# Fitting a minibinder to a pectinesterase inhibitor domain

A binder for this site has to cover greasy side chains without stranding the charged ones beside them. The target, a pectinesterase inhibitor domain-containing protein from Panicoideae grasses, presents a mostly helical surface where phenylalanines and a methionine lie among acidic and amide groups. None of these binders has been made or assayed, so structures and outcomes alike are predictions.

Target: MHRGRCLPVAAVASVCKNTEFPDLCRGSLQKHAGKYDTVDSLTVLEMQVDAFKKQVRATNPAVTPEQRRALNLCKSFYLDAKTTSMPHAISFRDGITIYAAMTMAAQDMQNCDEEFRKAAAKSPVCDLNRSLIEMSENCRAVSNMIPTR

Starting minibinder, 93 residues: MSLKEKIKKFVKKNLKKDKKDKTKEDVEEVREFLADLFRKRDVPTLEEYEEFLEFLDVVLEAFKNNKDVQKFIDLKEVISSKYEFYKKLEESK

A model of the two together, with the target as the first chain:
């Protein structure tokens, strides 16, 4: 039912409370008021993916030349996660496929952290990667709520 | 136990060639096995991605007459896309 309200609070609370990071889940949904007639596990997942993409887009830290090489690799990982792994998997609307893709998106953030470790350079994106991994974990939790058809 | 060994054990136990009709329970067993493999947070090596893809080929053959086979085709597409991304990234170093 379309009501013209922001988000349906009860439906959001129900889905997000079953995630590992419920406040992050709820925060990711704030800017989608009125975009959905109903809110279920798949629509919550779509909102989380959009929040992930927006957070990746906002990041551009100042870095040294050594950090720059690692960060350039990280930009490839972020691009893969935000344009391929997460949106591609959601298009299939299958819980197993989505779960795997969210795991692989988190692996992109882990690979980014590893590139700084290999370069023996301090990562300027450690907090970002932690947040992105937590968002990916919430997406994995929501994917388990999607019925297998 | 290695990924390859876990897959071989699962295939031998659960994906018998002579089982003619796959059920929803059979699909769920594969689903649960895949979920368990993805629960660990270690980044797979390129070899491990190849092992995942090989396993999915076995699953596709075992479930070829099941209505849910498209879901495993879709999963293979996602994993293949990621494998090709990491493979190309490694080649560019």
């Amino acid at each position: 039912m379309h009501r013209g309200r922001c988000l349906p609070v009860a439906a959001v609370a129900s889905v997000c409370k079953n995630t590992e990071f419920p406040d992050l889940c709820r925060g990711s949904l704030q800017k989608h008021a009125g975009k959905y007639d109903t809110v279920d596990s798949l629509t919550v997942l779509e909102m989380q993916v959009d929040a992930f993409k927006k957070q990746v887009r906002a990041t551009n830290p100042a870095v040294t030349p050594e950090q720059r090489r690692a960060l350039n690799l990280c930009k490839s990982f972020y691009l893969d996660a935000k344009t391929t792994s997460m949106p591609h998997a959601i298009s299939f609307r299958d819980g197993i496929t989505i779960y795997a893709a969210m795991t692989m998106a988190a692996q992109d953030m882990q690979n980014c952290d590893e590139e700084f470790r290999k370069a023996a350079a301090k990562s300027p994106v450690c907090d970002l990667n932690r947040s992105l991994i937590e968002m990916s974990e919430n997406c994995r939790a929501v994917s388990n709520m999607i019925p297998t058809r | 136990m290695s990924l390859k060994e876990k897959i071989k054990k699962f295939v031998k136990k659960n994906l018998k060639k002579d089982k003619k009709d796959k059920t929803k329970e059979d699909v769920e067993e594969v689903r649960e096995f895949l979920a368990d493999l993805f629960r660990k947070r270690d980044v797979p090596t390129l070899e491990e991605y190849e092992e995942f893809l090989e396993f999915l080929d076995v699953v596709l053959e075992a479930f070829k007459n099941n209505k849910d086979v498209q879901k495993f085709i879709d999963l293979k597409e996602v994993i293949s896309s990621k494998y090709e991304f990491y493979k190309k990234l490694e080649e560019s170093k």

Every substitution is in the binder, and each trial is compared with the baseline, the best design so far.

Trial 1. With R41->N, E77->N and K82->R, predicted binding is far weaker. Loop residue 41 trades its salt bridge to target E137 for hydrogen bonds. In helix 4, residue 77 leaves target F92, while R82 keeps the salt bridges to target D80 and D108 but loses a hydrogen bond to the M104 backbone. This trial alone cannot apportion the blame.

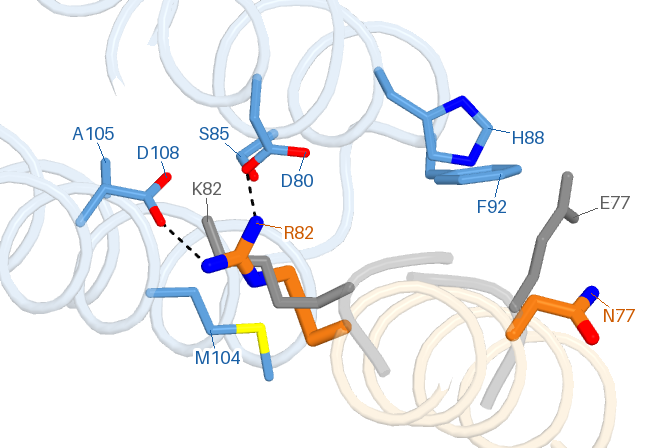
K82->R and E77->N with target D80, F92, M104 and D108; old side chains are gray, new ones orange and target residues blue. Here and below, any dashes link polar atoms that lie close in one sampled model; a bond that most other predictions lack is treated as absent in the text.

Trial 2. R41->H ranks worse. Arginine pairs with target E137 and hydrogen-bonds through the backbone to Q110, whereas histidine holds no lasting contact. It is probably too short and too weakly charged to substitute.

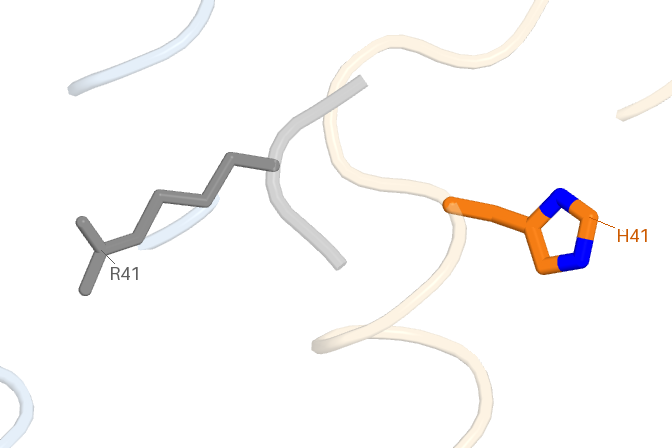
R41->H, with the old binder laid onto the new pose and no target residue close enough to draw.

Trial 3. Combining K71->L, E77->D and I79->L in helix 4 lowers predicted affinity. L71 still rests against target D94 but cannot hydrogen-bond to the R149 backbone, and the shorter D77 loses target F92. L79 keeps its contact with target M104. Any of the three could contribute.

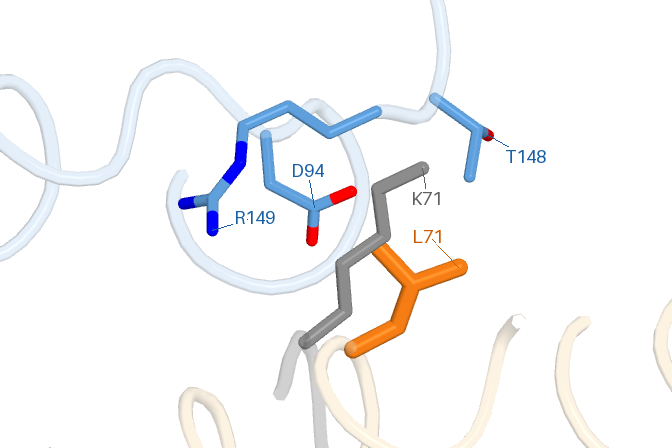
K71->L beside target D94, T148 and R149.

Trial 4. A35->G, D42->P and V43->S leave computed binding about level. Residues 35 and 42 only graze the target before and after. S43 stays against target Q107, swapping valine's contacts with Q110 and N111 for a hydrogen bond to Q110. Binder R41 loses its salt bridge, but new contacts elsewhere may compensate.

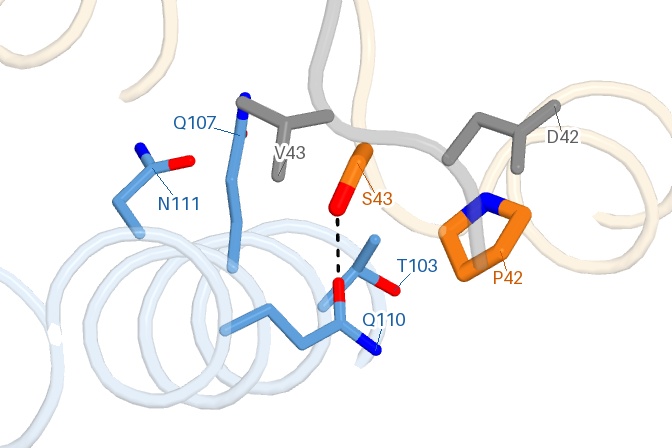
V43->S and D42->P with target T103, Q107, Q110 and N111.

Trial 5. L75->E sends computed binding sharply down. This helix 4 leucine only brushes target I96, T97 and A100, but glutamate brings a negative charge to that largely nonpolar patch, close to target D94. Repulsion and the cost of shedding water are likely causes.

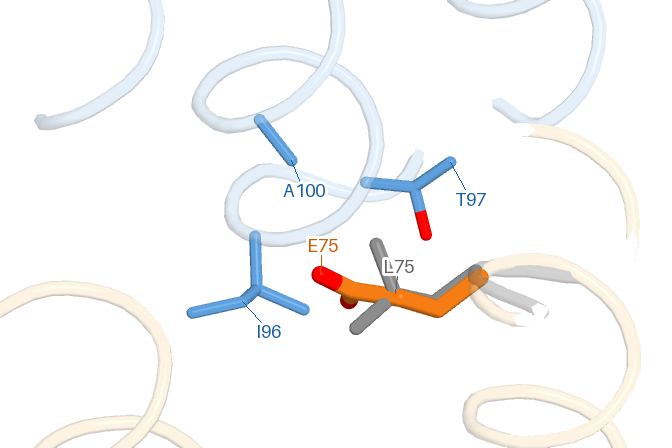
L75->E next to target I96, T97 and A100.

Trial 6. With V43->E in the loop, predicted affinity is lower. Valine lies against target Q107, Q110 and N111. Glutamate keeps Q107 and hydrogen-bonds to N111, but binder Y49 loses its hydrogen bond to Q107. Since serine was tolerated in trial 4, size or charge seems a likelier problem than polarity.

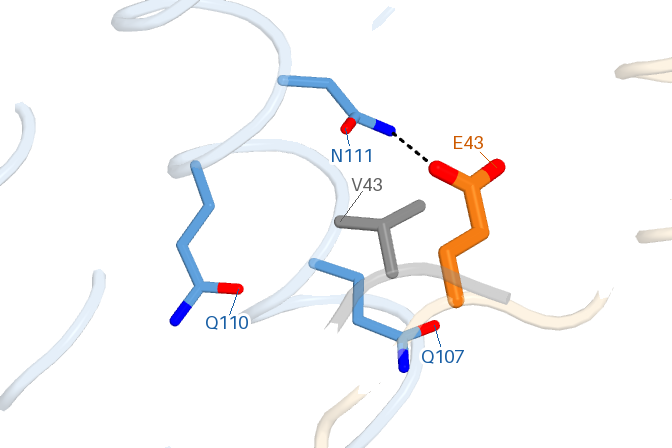
V43->E among target Q107, Q110 and N111.

Trial 7. The set Y49->L, D74->V and K93->H ranks worse. In helix 3, leucine cannot make tyrosine's hydrogen bond to target Q107, and at the chain's end histidine gives up the salt bridge to target E115. V74 stays against target F92, though binder V78 loses that ring. These effects cannot be separated.

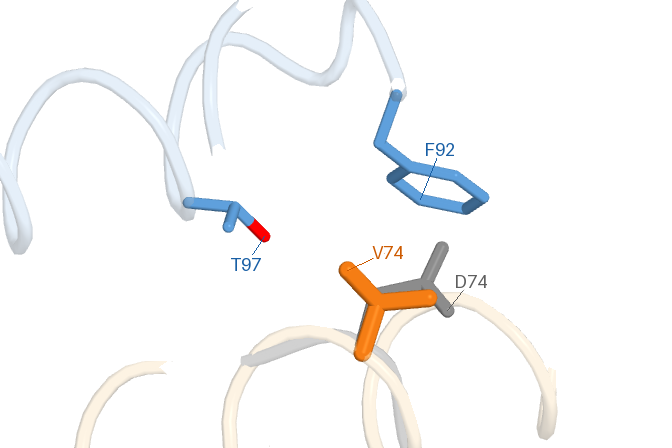
D74->V with target F92 and T97.

Trial 8. K82->L makes predicted binding much weaker, and the binder no longer has a reliable modelled placement. Lysine lays its carbon chain on target M104 and its charged tip between D80 and D108. Leucine offers only the greasy half of that arrangement, presumably leaving both acids without a partner.

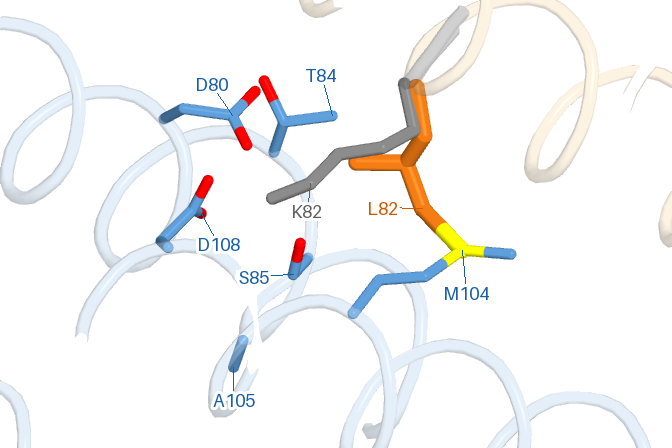
K82->L with target D80, M104 and D108.

Trial 9. L34->I, R41->K and E77->K together raise predicted affinity. In helix 2, I34 settles onto target I96, which leucine only skimmed. K41 lies against target E137 and retains the salt bridge, while K77 merely brushes target H88 and F92. Closer nonpolar packing may help, but no single substitution can be credited. All three enter the baseline.

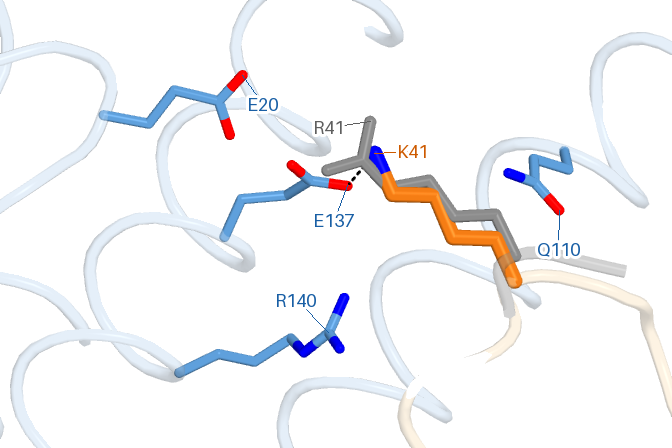
R41->K with target E20, Q110, E137 and R140.

Trial 10. K8->E ranks about the same, and the baseline stands. Neither side chain at this helix 1 position has a persistent target contact, which probably explains why reversing the charge matters so little.

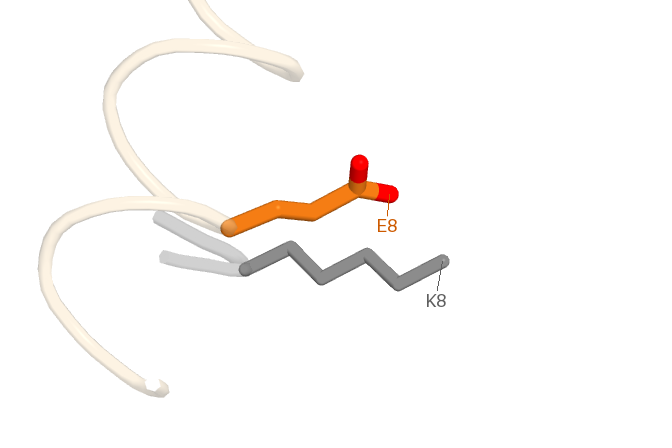
K8->E, with no target residue near enough to show.

Trial 11. After K93->Q, predicted binding is essentially unchanged, so lysine stays. In this baseline K93 no longer pairs with target E115 and simply sits near target K118. Glutamine removes that like-charge encounter and grazes target L73, apparently to little effect.

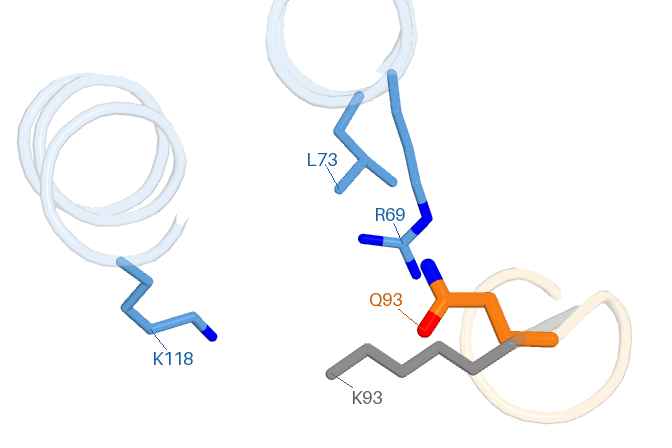
K93->Q near target R69, L73 and K118.

Trial 12. Computed binding goes down with V78->L. In helix 4, valine nestles against target A89, F92 and T97. Leucine instead meets H88, A100, A101 and M104, and binder L75 loses target T97. The extra carbon seems to displace the packing more than improve it.

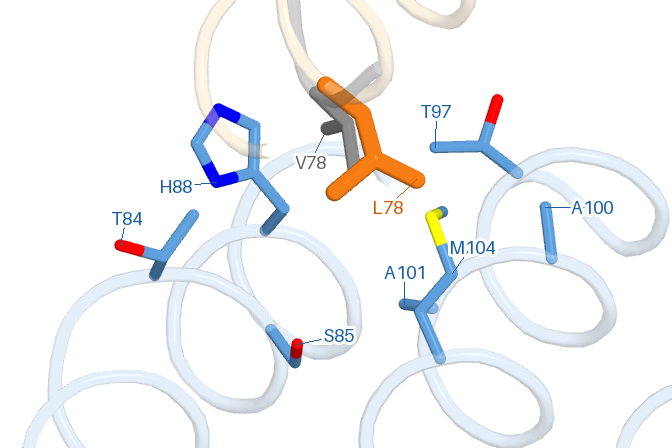
V78->L with target H88, T97, A100, A101 and M104.

Trial 13. F85->L ranks better and becomes the baseline. Further along helix 4, leucine keeps the ring's contacts with target F77 and D80 but drops S76. Meanwhile binder V78, K82 and Y86 gain packing against target A101, D108 and F77, respectively. The smaller side chain may let the helix seat more snugly.

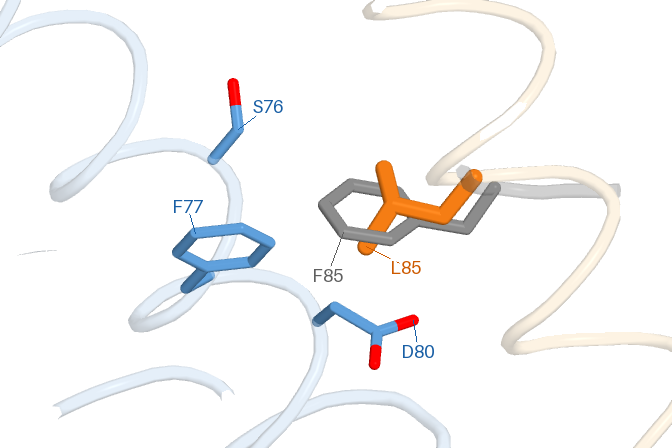
F85->L against target S76, F77 and D80.

Trial 14. With K82->R alone, predicted affinity is far lower. Arginine keeps both salt bridges, to target D80 and D108, and the contact with M104, losing only close packing on D108. That hardly explains so large a drop, though its broad, flat tip may fit poorly here. This substitution could also account for much of trial 1.

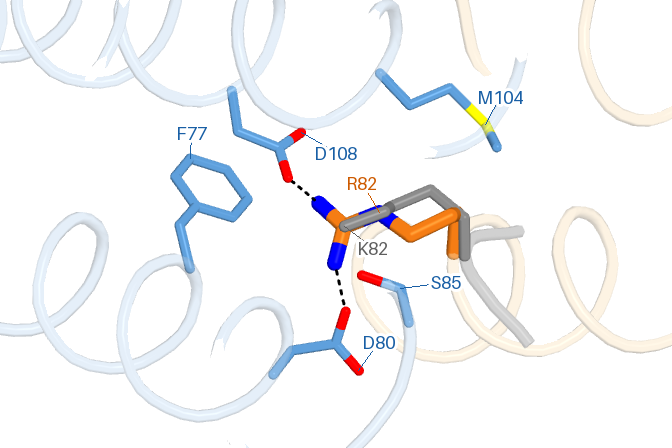
K82->R with target F77, D80, M104 and D108.

Trial 15. K71->Y, V78->L and K82->R rank far worse as a group. Y71 keeps target D94 and adds packing and a hydrogen bond at R149. L78 shifts to target S85 and M104, R82 keeps its salt bridges, and binder I34 and F38 lose contacts. The last two substitutions each hurt alone, so tyrosine's own effect is unknown.

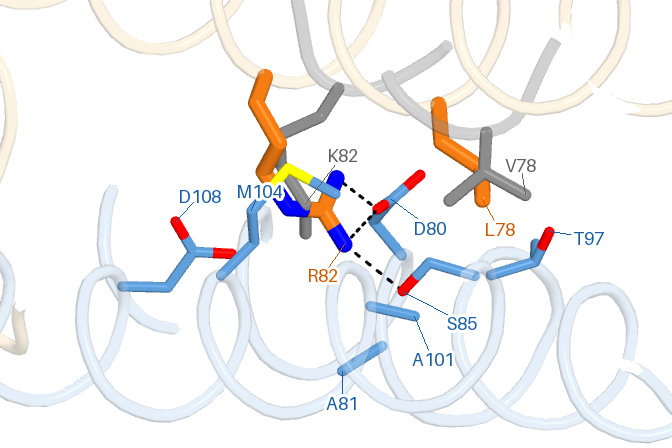
V78->L and K82->R with target D80, S85, M104 and D108.

The best design overall comes from trial 13 and carries L34->I, R41->K, E77->K and F85->L. It ranks far better than the start, and its interface is predicted with confidence.

Final design: MSLKEKIKKFVKKNLKKDKKDKTKEDVEEVREFIADLFRKKDVPTLEEYEEFLEFLDVVLEAFKNNKDVQKFIDLKKVISSKYELYKKLEESK

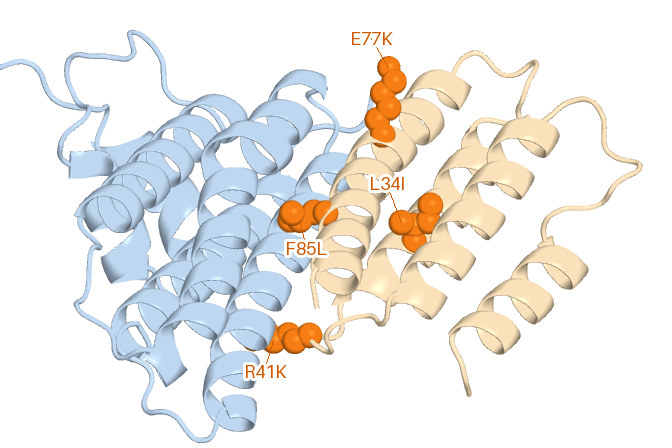
The final complex, with the target pale blue, the binder pale orange and side chains that differ from the start as orange spheres.

The predictions favor a binder anchored by helix 4, above all by lysine at 82, bridging target D80 and D108 beside M104. Around it they favor modest nonpolar side chains: valine at 78 against target A89, F92, T97 and A101, leucine at 85 against target F77, and leucine over glutamate at 75. Binder I79 on target M104 and Y86 hydrogen-bonded to target D108 and N111 also line the interface, though neither was varied alone.

From helix 2, binder I34 covers target I96 and the unvaried F38 lies across target Y99, A100, T103 and M104. The following loop appears to prefer a long, positive side chain at 41 near target E137 and a small, neutral one at 43 against target Q107. Binder positions 8 and 93 look tolerant. The predictions argue against arginine or leucine at 82, extra bulk at 78, histidine at 41, and glutamate at 43 or 75.